# A minibinder interface on an Agaricomycetes S53 peptidase domain

Target sequence: MALGARGVSVIFASGDGGVGGGSQGESCTSFIPTFPAGCPFVTTVGATQSVDETSASFSSGGFSNIFTRPSYQASSVATYLTALGSTNAGRFNVGGRGFPDVAAQGNLFEIVVDGEAVLVSGTECSSTIFASIISIINDHRIQADLPVLGFLNPFLYMLNPLVFFDITTGNNPGCLTSGFSAQAGWDPVTGLGTLCTVVLAAAAGVRL

Starting binder sequence: DERLTIPVKDKDGNPLSLTIRFDADDNTMRSFGPGGEELARRPQENLDDYAPIFLAAKAHLEANDLTPNPRDATYDDDD

A model of the two together, with the target as the first chain:
């Protein structure tokens, strides 16, 4: 991890394929974690949907086949795996970096294209929302002569549950399975949940 | 002086509050449990001082089976 006074928050969408990587309809014997979503040095953003905030079924998540579980999420992921038990055993790397880390609304964003309203969805929308919030916080920090936030994950996991709304319903199907289920605490569909901006900003020295 | 109020609920669903106060007179921030008990106190000057305020609040919630609802958190002046 390269942190310093010039630290940068790298934010990445988890993907739109549930446990199936690029597509939810494929037959696969092992789940297909996305890349670079499993990198332990990025903040990976999954998707929620609807006003009452449930997981979006396309929200990619799971456990990296490349990167081992970093210390900042060890207890959160261990709690999830204990509750999961033997479900989907053999289909994922139990020692891998869990993702997403967080979630944001990823369903049915209205945008205007050539004068027409068009609805878009996806974890790219989710990651843009999260990144926009971090940018607002950093703008205030710069104006107050504070360093920008760098690598977020240790800070985010440390502050749970004070800065997140936990998402406990839904799943991310793929590989002809129901995928993983969202549940209380961290889960591999929506991570820690959706951000409560006012409290995160306060914890980061910014009073909105 | 400003006050950040985070709604919490106990295990029976009763509404309570966790409070973080920012005192301009001595440039401190303090966290308070629902009974008004001071949980932590730090100067406001340094980014490293903000996390301990919130960690003390987190520990208090865990020790007392309190569930936060940070989505409904609000700022008020203490005038």
């Amino acid at each position: 991890m390269a942190l310093g006074a010039r630290g940068v928050s790298v934010i990445f969408a988890s993907g739109d394929g549930g446990v199936g990587g690029g597509s939810q309809g494929e037959s696969c014997t092992s789940f297909i974690p996305t890349f670079p979503a499993g990198c332990p040095f990025v903040t990976t953003v999954g998707a929620t949907q609807s006003v009452d905030e449930t997981s979006a079924s396309f929200s990619s998540g799971g456990f990296s086949n490349i990167f081992t579980r970093p210390s900042y999420q060890a207890s959160s992921v261990a709690t999830y795996l204990t509750a999961l038990g033997s479900t989907n055993a053999g289909r994922f790397n139990v020692g891998g970096r869990g993702f997403p880390d967080v979630a944001a609304q990823g369903n049915l964003f209205e945008i205007v294209v050539d004068g027409e309203a068009v609805l878009v969805s996806g974890t790219e929308c989710s990651s843009t929302i999260f990144a926009s919030i971090i940018s607002i916080i950093n703008d205030h920090r710069i104006q107050a002569d504070l360093p920008v936030l760098g690598f977020l994950n240790p800070f985010l996991y440390m502050l749970n549950p004070l800065v997140f709304f936990d998402i406990t319903t839904g799943n991310n199907p793929g590989c002809l399975t129901s995928g993983f289920s969202a549940q209380a605490g961290w889960d591999p569909v929506t991570g820690l949940g959706t951000l409560c901006t006012v409290v995160l900003a306060a914890a980061a020295g910014v009073r909105l | 002086d400003e006050r950040l109020t985070i709604p919490v609920k106990d295990k029976d669903g009763n509404p309570l509050s966790l409070t973080i106060r920012f005192d301009a007179d001595d440039n401190t921030m303090r966290s308070f449990g629902p009974g008004g008990e001071e949980l932590a106190r730090r100067p406001q000057e340094n980014l490293d001082d903000y996390a301990p305020i919130f960690l003390a609040a987190k520990a208090h919630l865990e020790a007392n089976d309190l569930t936060p609802n940070p989505r409904d958190a609000t700022y008020d002046d203490d005038d």

The target is a peptidase S53 domain-containing protein from Agaricomycetes, possibly a single domain of it, and the binder is a 79-residue miniprotein. All structures and binding effects described here are computed predictions, not measurements.

The site centres on a hydrophobic patch formed by target helix residues M158, L159, L162, V199, A202 and A203. The binder's first helix lies across it, with F54 in the middle. On one edge, binder E2 and F22 meet target R207; on another, a binder loop carrying P70 and R71 reaches target C196 and E53. Residues numbered above 79 always belong to the target. Each candidate is made from, and compared with, the working design, meaning the best design so far.

## The helix face and its flanking strands

The first candidate combines Y50L, L61F and A73L. Binder Y50 rests against target A203 and G205, L61 meets L162, and A73 grazes V198 and V199. The candidate ranks far worse. It has no reliable modelled pose, so contacts cannot show which change is responsible.

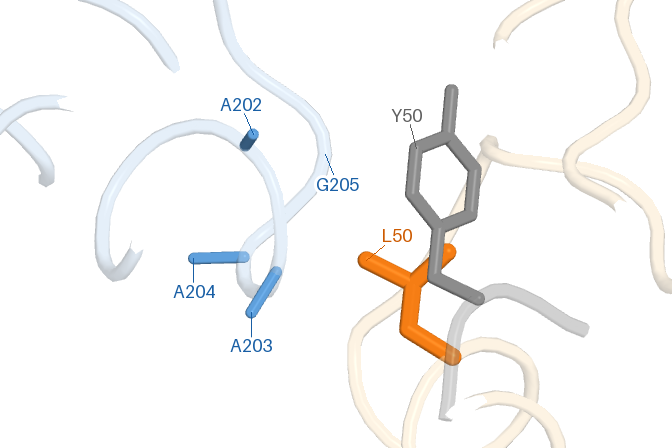
Y50L is shown beside target A202, A203, A204 and G205, with the old side chain gray, the new one orange and target residues blue. Here and below, any dashes link polar atoms that lie close in one sampled model; the text follows the consensus of the predictions, so the two can differ.

E2W and K58H replace two charged binder residues. E2 forms a salt bridge with target R207, while K58 hydrogen-bonds to the backbone of M158 and N160 and lies against P161. Predicted affinity falls. W2 contacts A202, V206 and R207, and H58 contacts P161 and L162, but neither retains the original polar bonds. New interactions elsewhere, including a salt bridge from binder D77 to R207, apparently do not compensate.

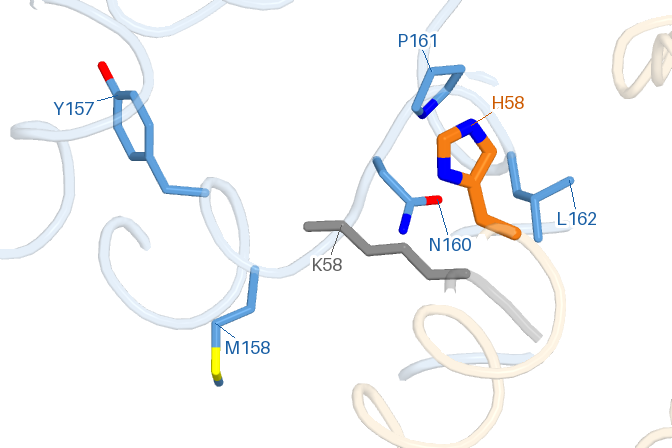
K58H is shown with target Y157, M158, N160, P161 and L162.

The next candidate carries A40V, L47F and K58R. Binder A40 has no stable target contact, L47 sits against R141 and A204, and K58 makes the backbone bonds just described. This combination comes out far behind in the prediction. Larger side chains may crowd the helix face, but without a dependable pose that remains a guess.

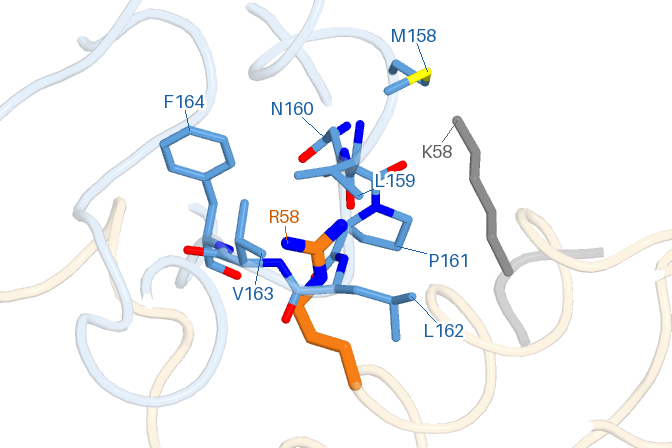
K58R is laid onto the earlier design's pose, beside target residues M158 through F164.

F54N alone puts a small amide in place of the ring that contacts target L159, L162, V199, A202 and A203. It ranks worse. N54 touches M158, L159 and A203 and bonds to the A203 backbone, but no longer reaches L162, V199 or A202. A hydrogen bond seems a poor exchange for broad nonpolar coverage.

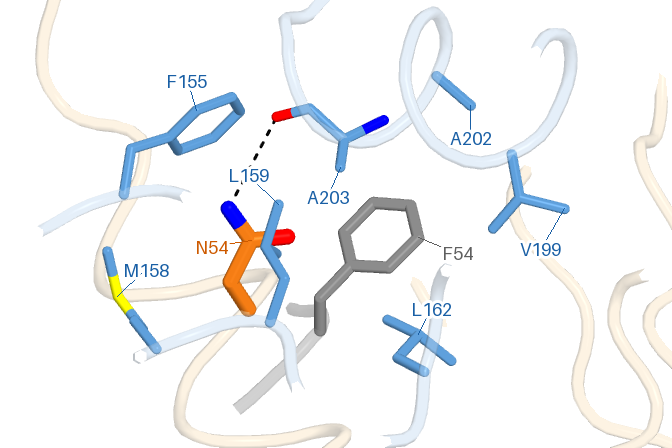
F54N is shown among target F155, M158, L159, L162, V199, A202 and A203.

E2S, F22R and F54W together alter the salt bridge to target R207, the ring resting on that arginine, and the central aromatic residue. The result is a fall in predicted affinity. S2 scarcely reaches R207, R22 bonds to the G205 backbone, and W54 keeps the phenylalanine's partners except A202. Disruption around R207 is a plausible cause, and the tryptophan's own effect is not isolated.

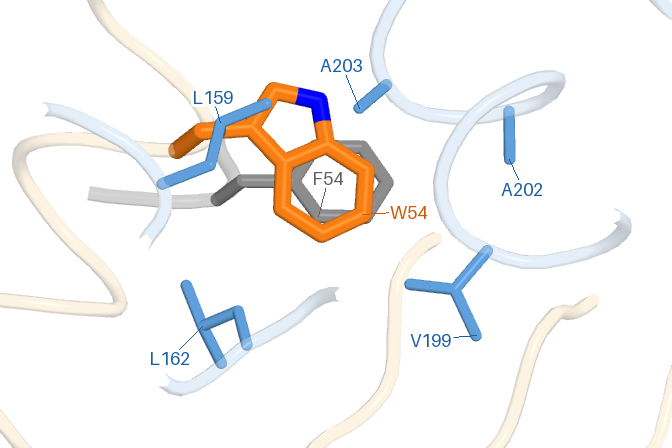
F54W is shown with target L159, L162, V199, A202 and A203.

I6F enlarges a binder strand residue that touches target V199, while R42S changes one with no lasting contact. The pair ranks far worse and cannot be placed confidently on the target. The space beside V199 may be too tight for a ring, although an effect of R42S on the binder's fold is also possible.

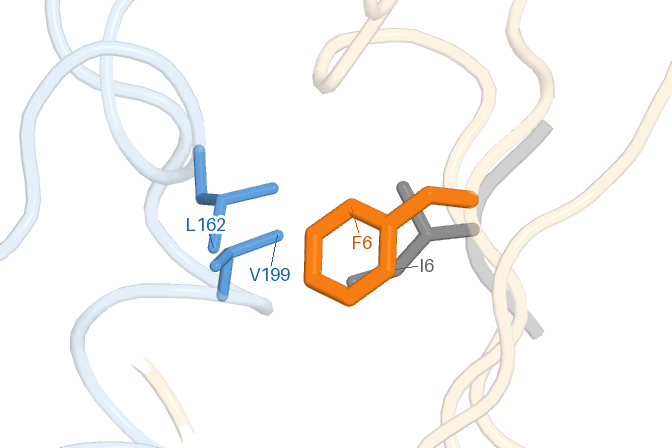
I6F is shown beside target L162 and V199.

## The R207 edge and the hydrophobic patch

A24D introduces a carboxylate at a binder loop position that has no stable target contact. Predicted affinity rises, and this candidate becomes the working design. D24 forms a salt bridge with target R207, and binder Y50 gains contact with A204. Arginine can engage more than one carboxylate, so the gain probably comes from D24 joining E2 around the same positive charge.

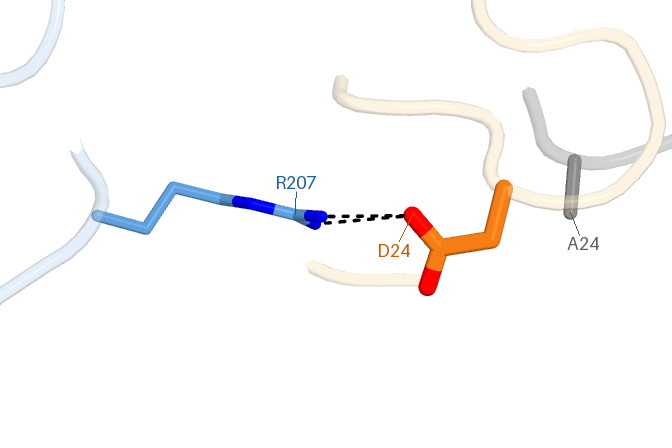
A24D is shown with target R207.

E2F, F54L and K58L replace the glutamate paired with R207, the ring on the hydrophobic patch, and the lysine bonded to the target backbone. The candidate lands far behind in the prediction, with no trustworthy pose. The new side chains can make neither the salt bridge nor the hydrogen bonds, and leucine offers less surface than phenylalanine, so several losses may add up.

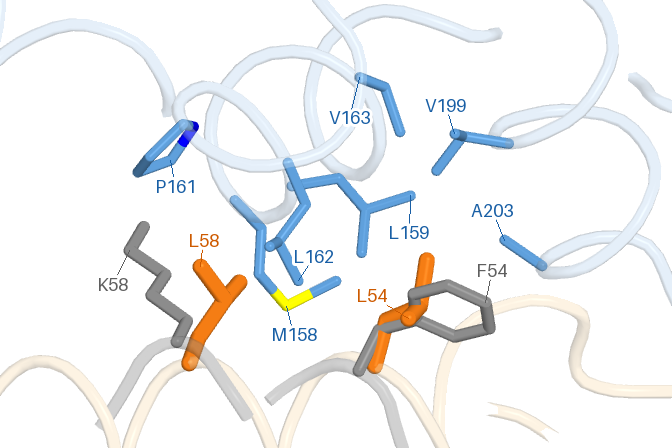
F54L and K58L are shown with target M158, L159, P161, L162, V163, V199 and A203.

Another candidate combines L4I, A51L and P70S. In the working design, binder L4 touches target V199, A51 touches M158, and P70 nestles against L162, V163 and C196. It ranks worse. I4 shifts to V198, L51 meets F155 and L159, and S70 bonds to the L162 backbone while still touching C196. Binder Y50 loses A203 and A204, and F54 loses L159, suggesting that the changes together disturb how the helix sits.

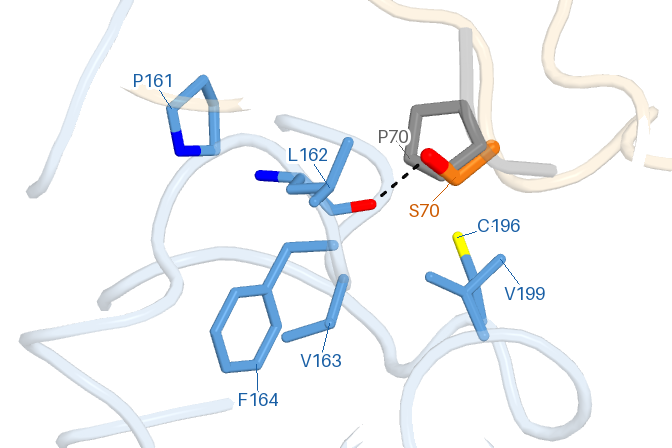
P70S is shown with target P161, L162, V163, F164, C196 and V199.

F22R, now on its own, replaces the ring lying against target R207. Predicted affinity falls. R22 places its positive charge close to that of R207, so repulsion probably replaces a favorable contact. The earlier candidate containing F22R also gives up this ring contact, although its arginine finds the G205 backbone.

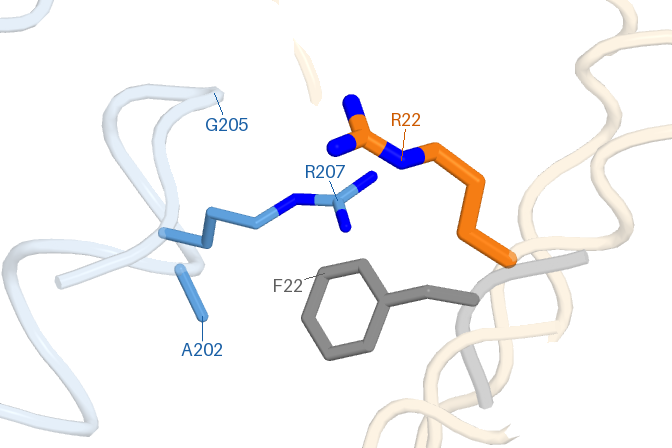
F22R is shown beside target A202, G205 and R207.

## Outer positions and the M158 rim

D65G removes an acidic side chain from a binder loop position with no persistent target contact. The ranking is essentially unchanged, and the working design stays as it is. G65 also makes no stable contact, which fits the neutral result.

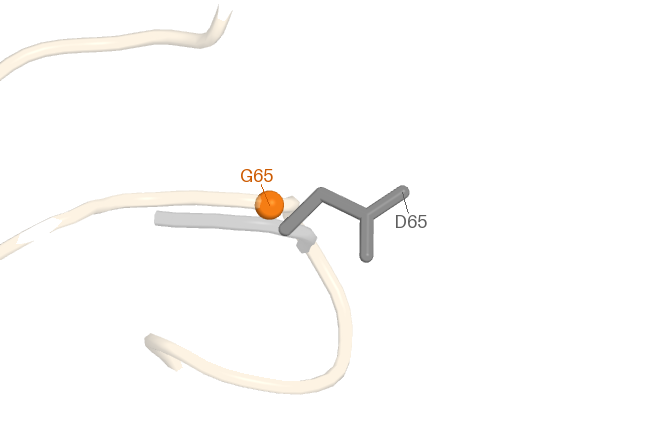
D65G is shown with no target residue near enough to draw.

D65G returns alongside M29I and Q44M. Binder M29 only brushes target A202, and neither D65 nor Q44 holds a steady contact in the working design, although Q44 bonds to R207 in the starting one. This candidate comes out ahead in the prediction, and all three changes are carried forward. None of the new residues engages the target steadily, while binder L4 loses V199 and Y50 loses A203 and A204. The contacts do not explain the gain.

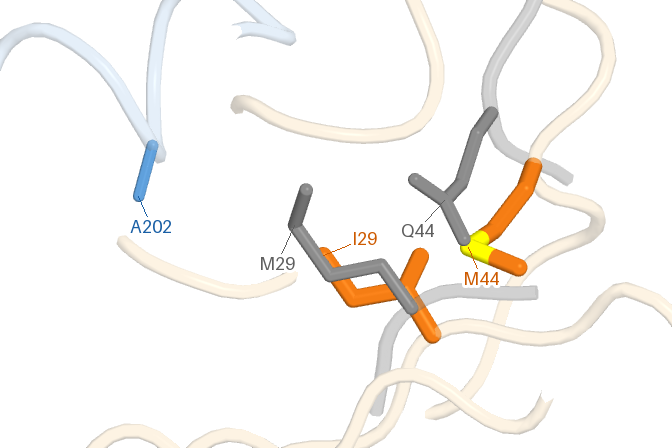
M29I and Q44M are shown with target A202.

K9R exchanges one basic residue for another at a binder strand position without a regular target partner. Predicted affinity holds about level, and the change is not kept. R9 preserves the charge and likewise finds no partner.

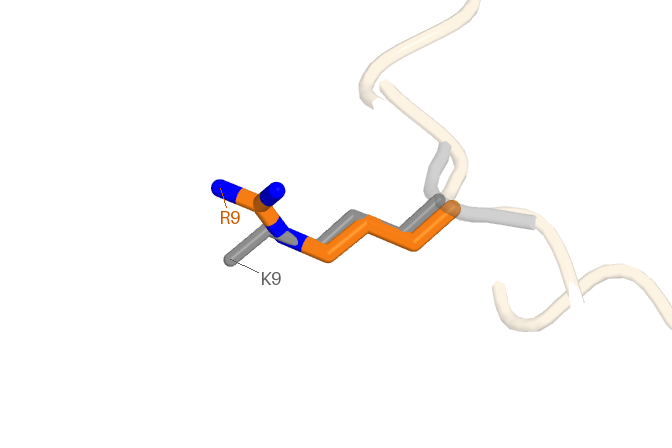
K9R is shown with no target residue within drawing distance.

L55F puts an aromatic ring at a binder helix position that rests on target M158. It ranks about the same, so L55 stays. F55 reaches F155 and L159 as well as M158, and additions elsewhere include a salt bridge from binder D48 to R141. A richer set of contacts thus need not improve the prediction.

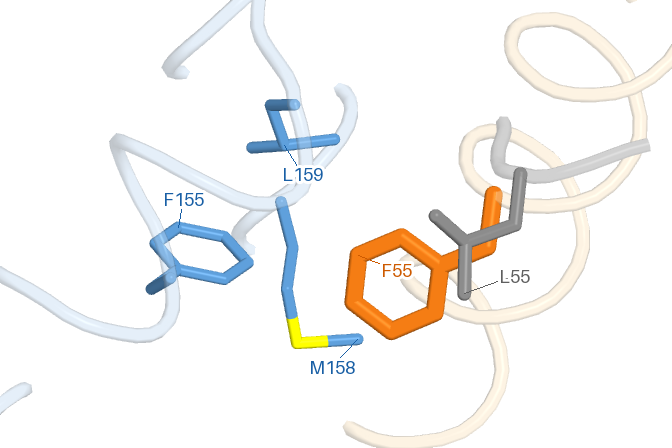
L55F is shown against target F155, M158 and L159.

P52A and D72A change a helix residue and a loop residue of the binder, neither in stable contact with the target. The pair ranks better, and both changes enter the working design. The alanines make no steady contacts either, but binder L47 trades target L146 for L149, F155 and A204. Removing a proline may let the helix settle more favorably, though its contribution cannot be separated from that of D72A.

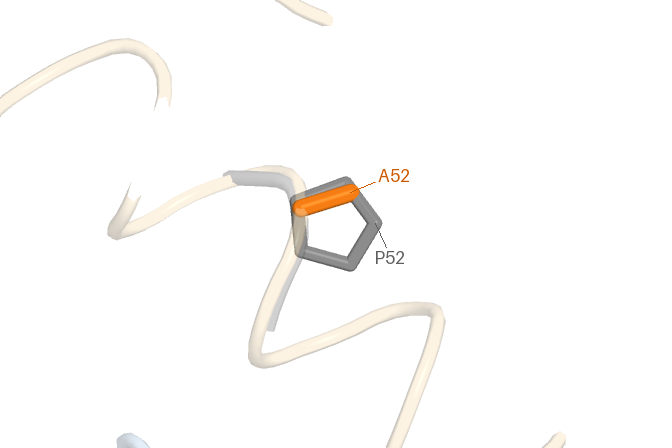
P52A is shown with no target residue close enough to include.

## The loop beside C196 and the helix rim

F22L, L55H and R71Y are tested together. Binder F22 lies on target R207 and L55 on M158. R71 forms a salt bridge with target E53, hydrogen-bonds to T194 and the L195 backbone, and contacts F165 and C196. Predicted affinity falls sharply. L22 still meets R207, but H55 hardly reaches M158 and Y71 retains only C196. Binder Y75 also moves from V198 and R207 to L208. Loss of the arginine's polar network is a likely contributor, though no candidate isolates it.

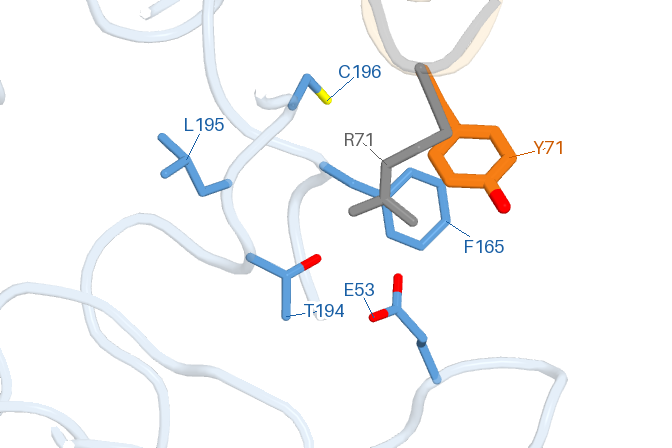
R71Y is shown with target E53, F165, T194, L195 and C196.

L55M substitutes a flexible nonpolar side chain for the leucine against target M158. The prediction is roughly a tie, and the leucine is retained. M55 has the same partner; together with L55F, this suggests that the position accepts varied hydrophobic shapes.

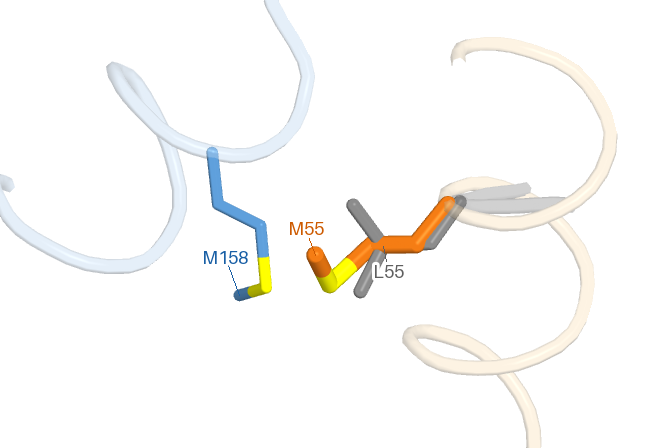
L55M is shown beside target M158.

P70F replaces the binder loop proline seated against target L162 and C196. The candidate ranks far worse. F70 keeps both partners and adds V199, but binder I6 loses V199, and K58 loses its bond to the M158 backbone and its packing against N160. The large ring appears to displace neighbouring contacts, and the loop may also miss proline's rigidity.

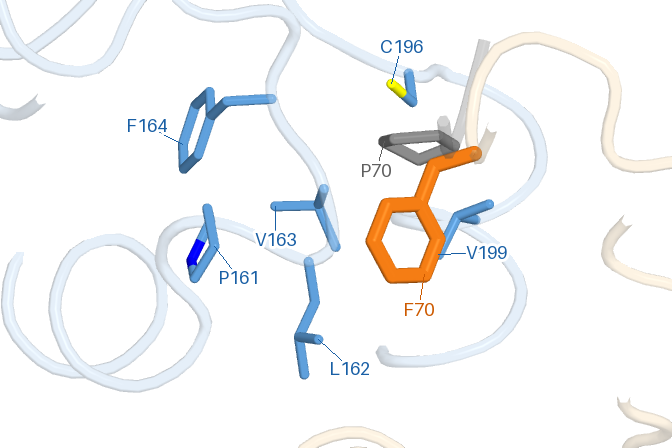
P70F is shown with target P161, L162, V163, F164, C196 and V199.

## The interface as a whole

The best design overall is the candidate that adds P52A and D72A to A24D, M29I, Q44M and D65G. It ranks far better than the starting design, and its interface is predicted with confidence.

Final binder sequence: DERLTIPVKDKDGNPLSLTIRFDDDDNTIRSFGPGGEELARRPMENLDDYAAIFLAAKAHLEANGLTPNPRAATYDDDD

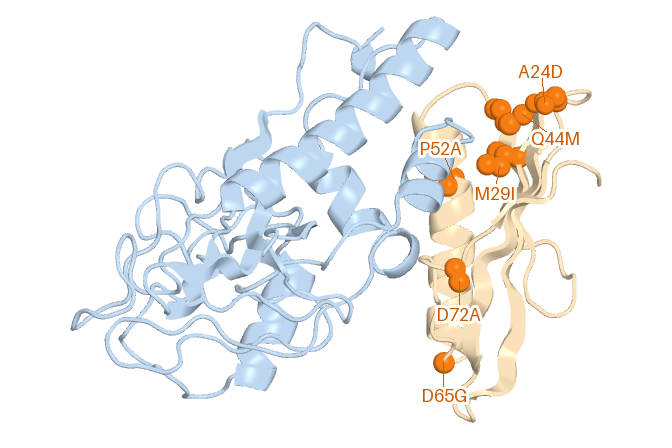
The whole final complex is shown with the target pale blue, the binder pale orange and side chains that differ from the start as orange spheres.

The predictions favor a binder helix with a nonpolar face across the target's hydrophobic patch. Binder F54 occupies the centre, where phenylalanine ranks better than asparagine, supported by L47, Y50, A51, L61 and strand residue I6. Position 55 accepts leucine, phenylalanine or methionine about equally. In the adjoining loop, P68 and P70 cover target L162, and both candidates that replace P70 fall behind.

Around this core, the predictions favor complementary polar groups. Target R207 is best served by acidic residues at binder positions 2 and 24, with the rings of F22 and Y75 alongside. Binder K58 bonds to the backbone of target M158 and N160, and R71 links to target E53, T194 and L195. Every candidate that replaces E2, K58 or R71 ranks worse, although each carries other changes too.

The changes to avoid, on these predictions, are a positive charge at binder position 22, a small polar residue at 54, a bulky ring at 70, and trading polar bonds for extra hydrophobic contact. Positions outside the interface also merit attention, since among the retained changes only A24D makes a steady contact with the target.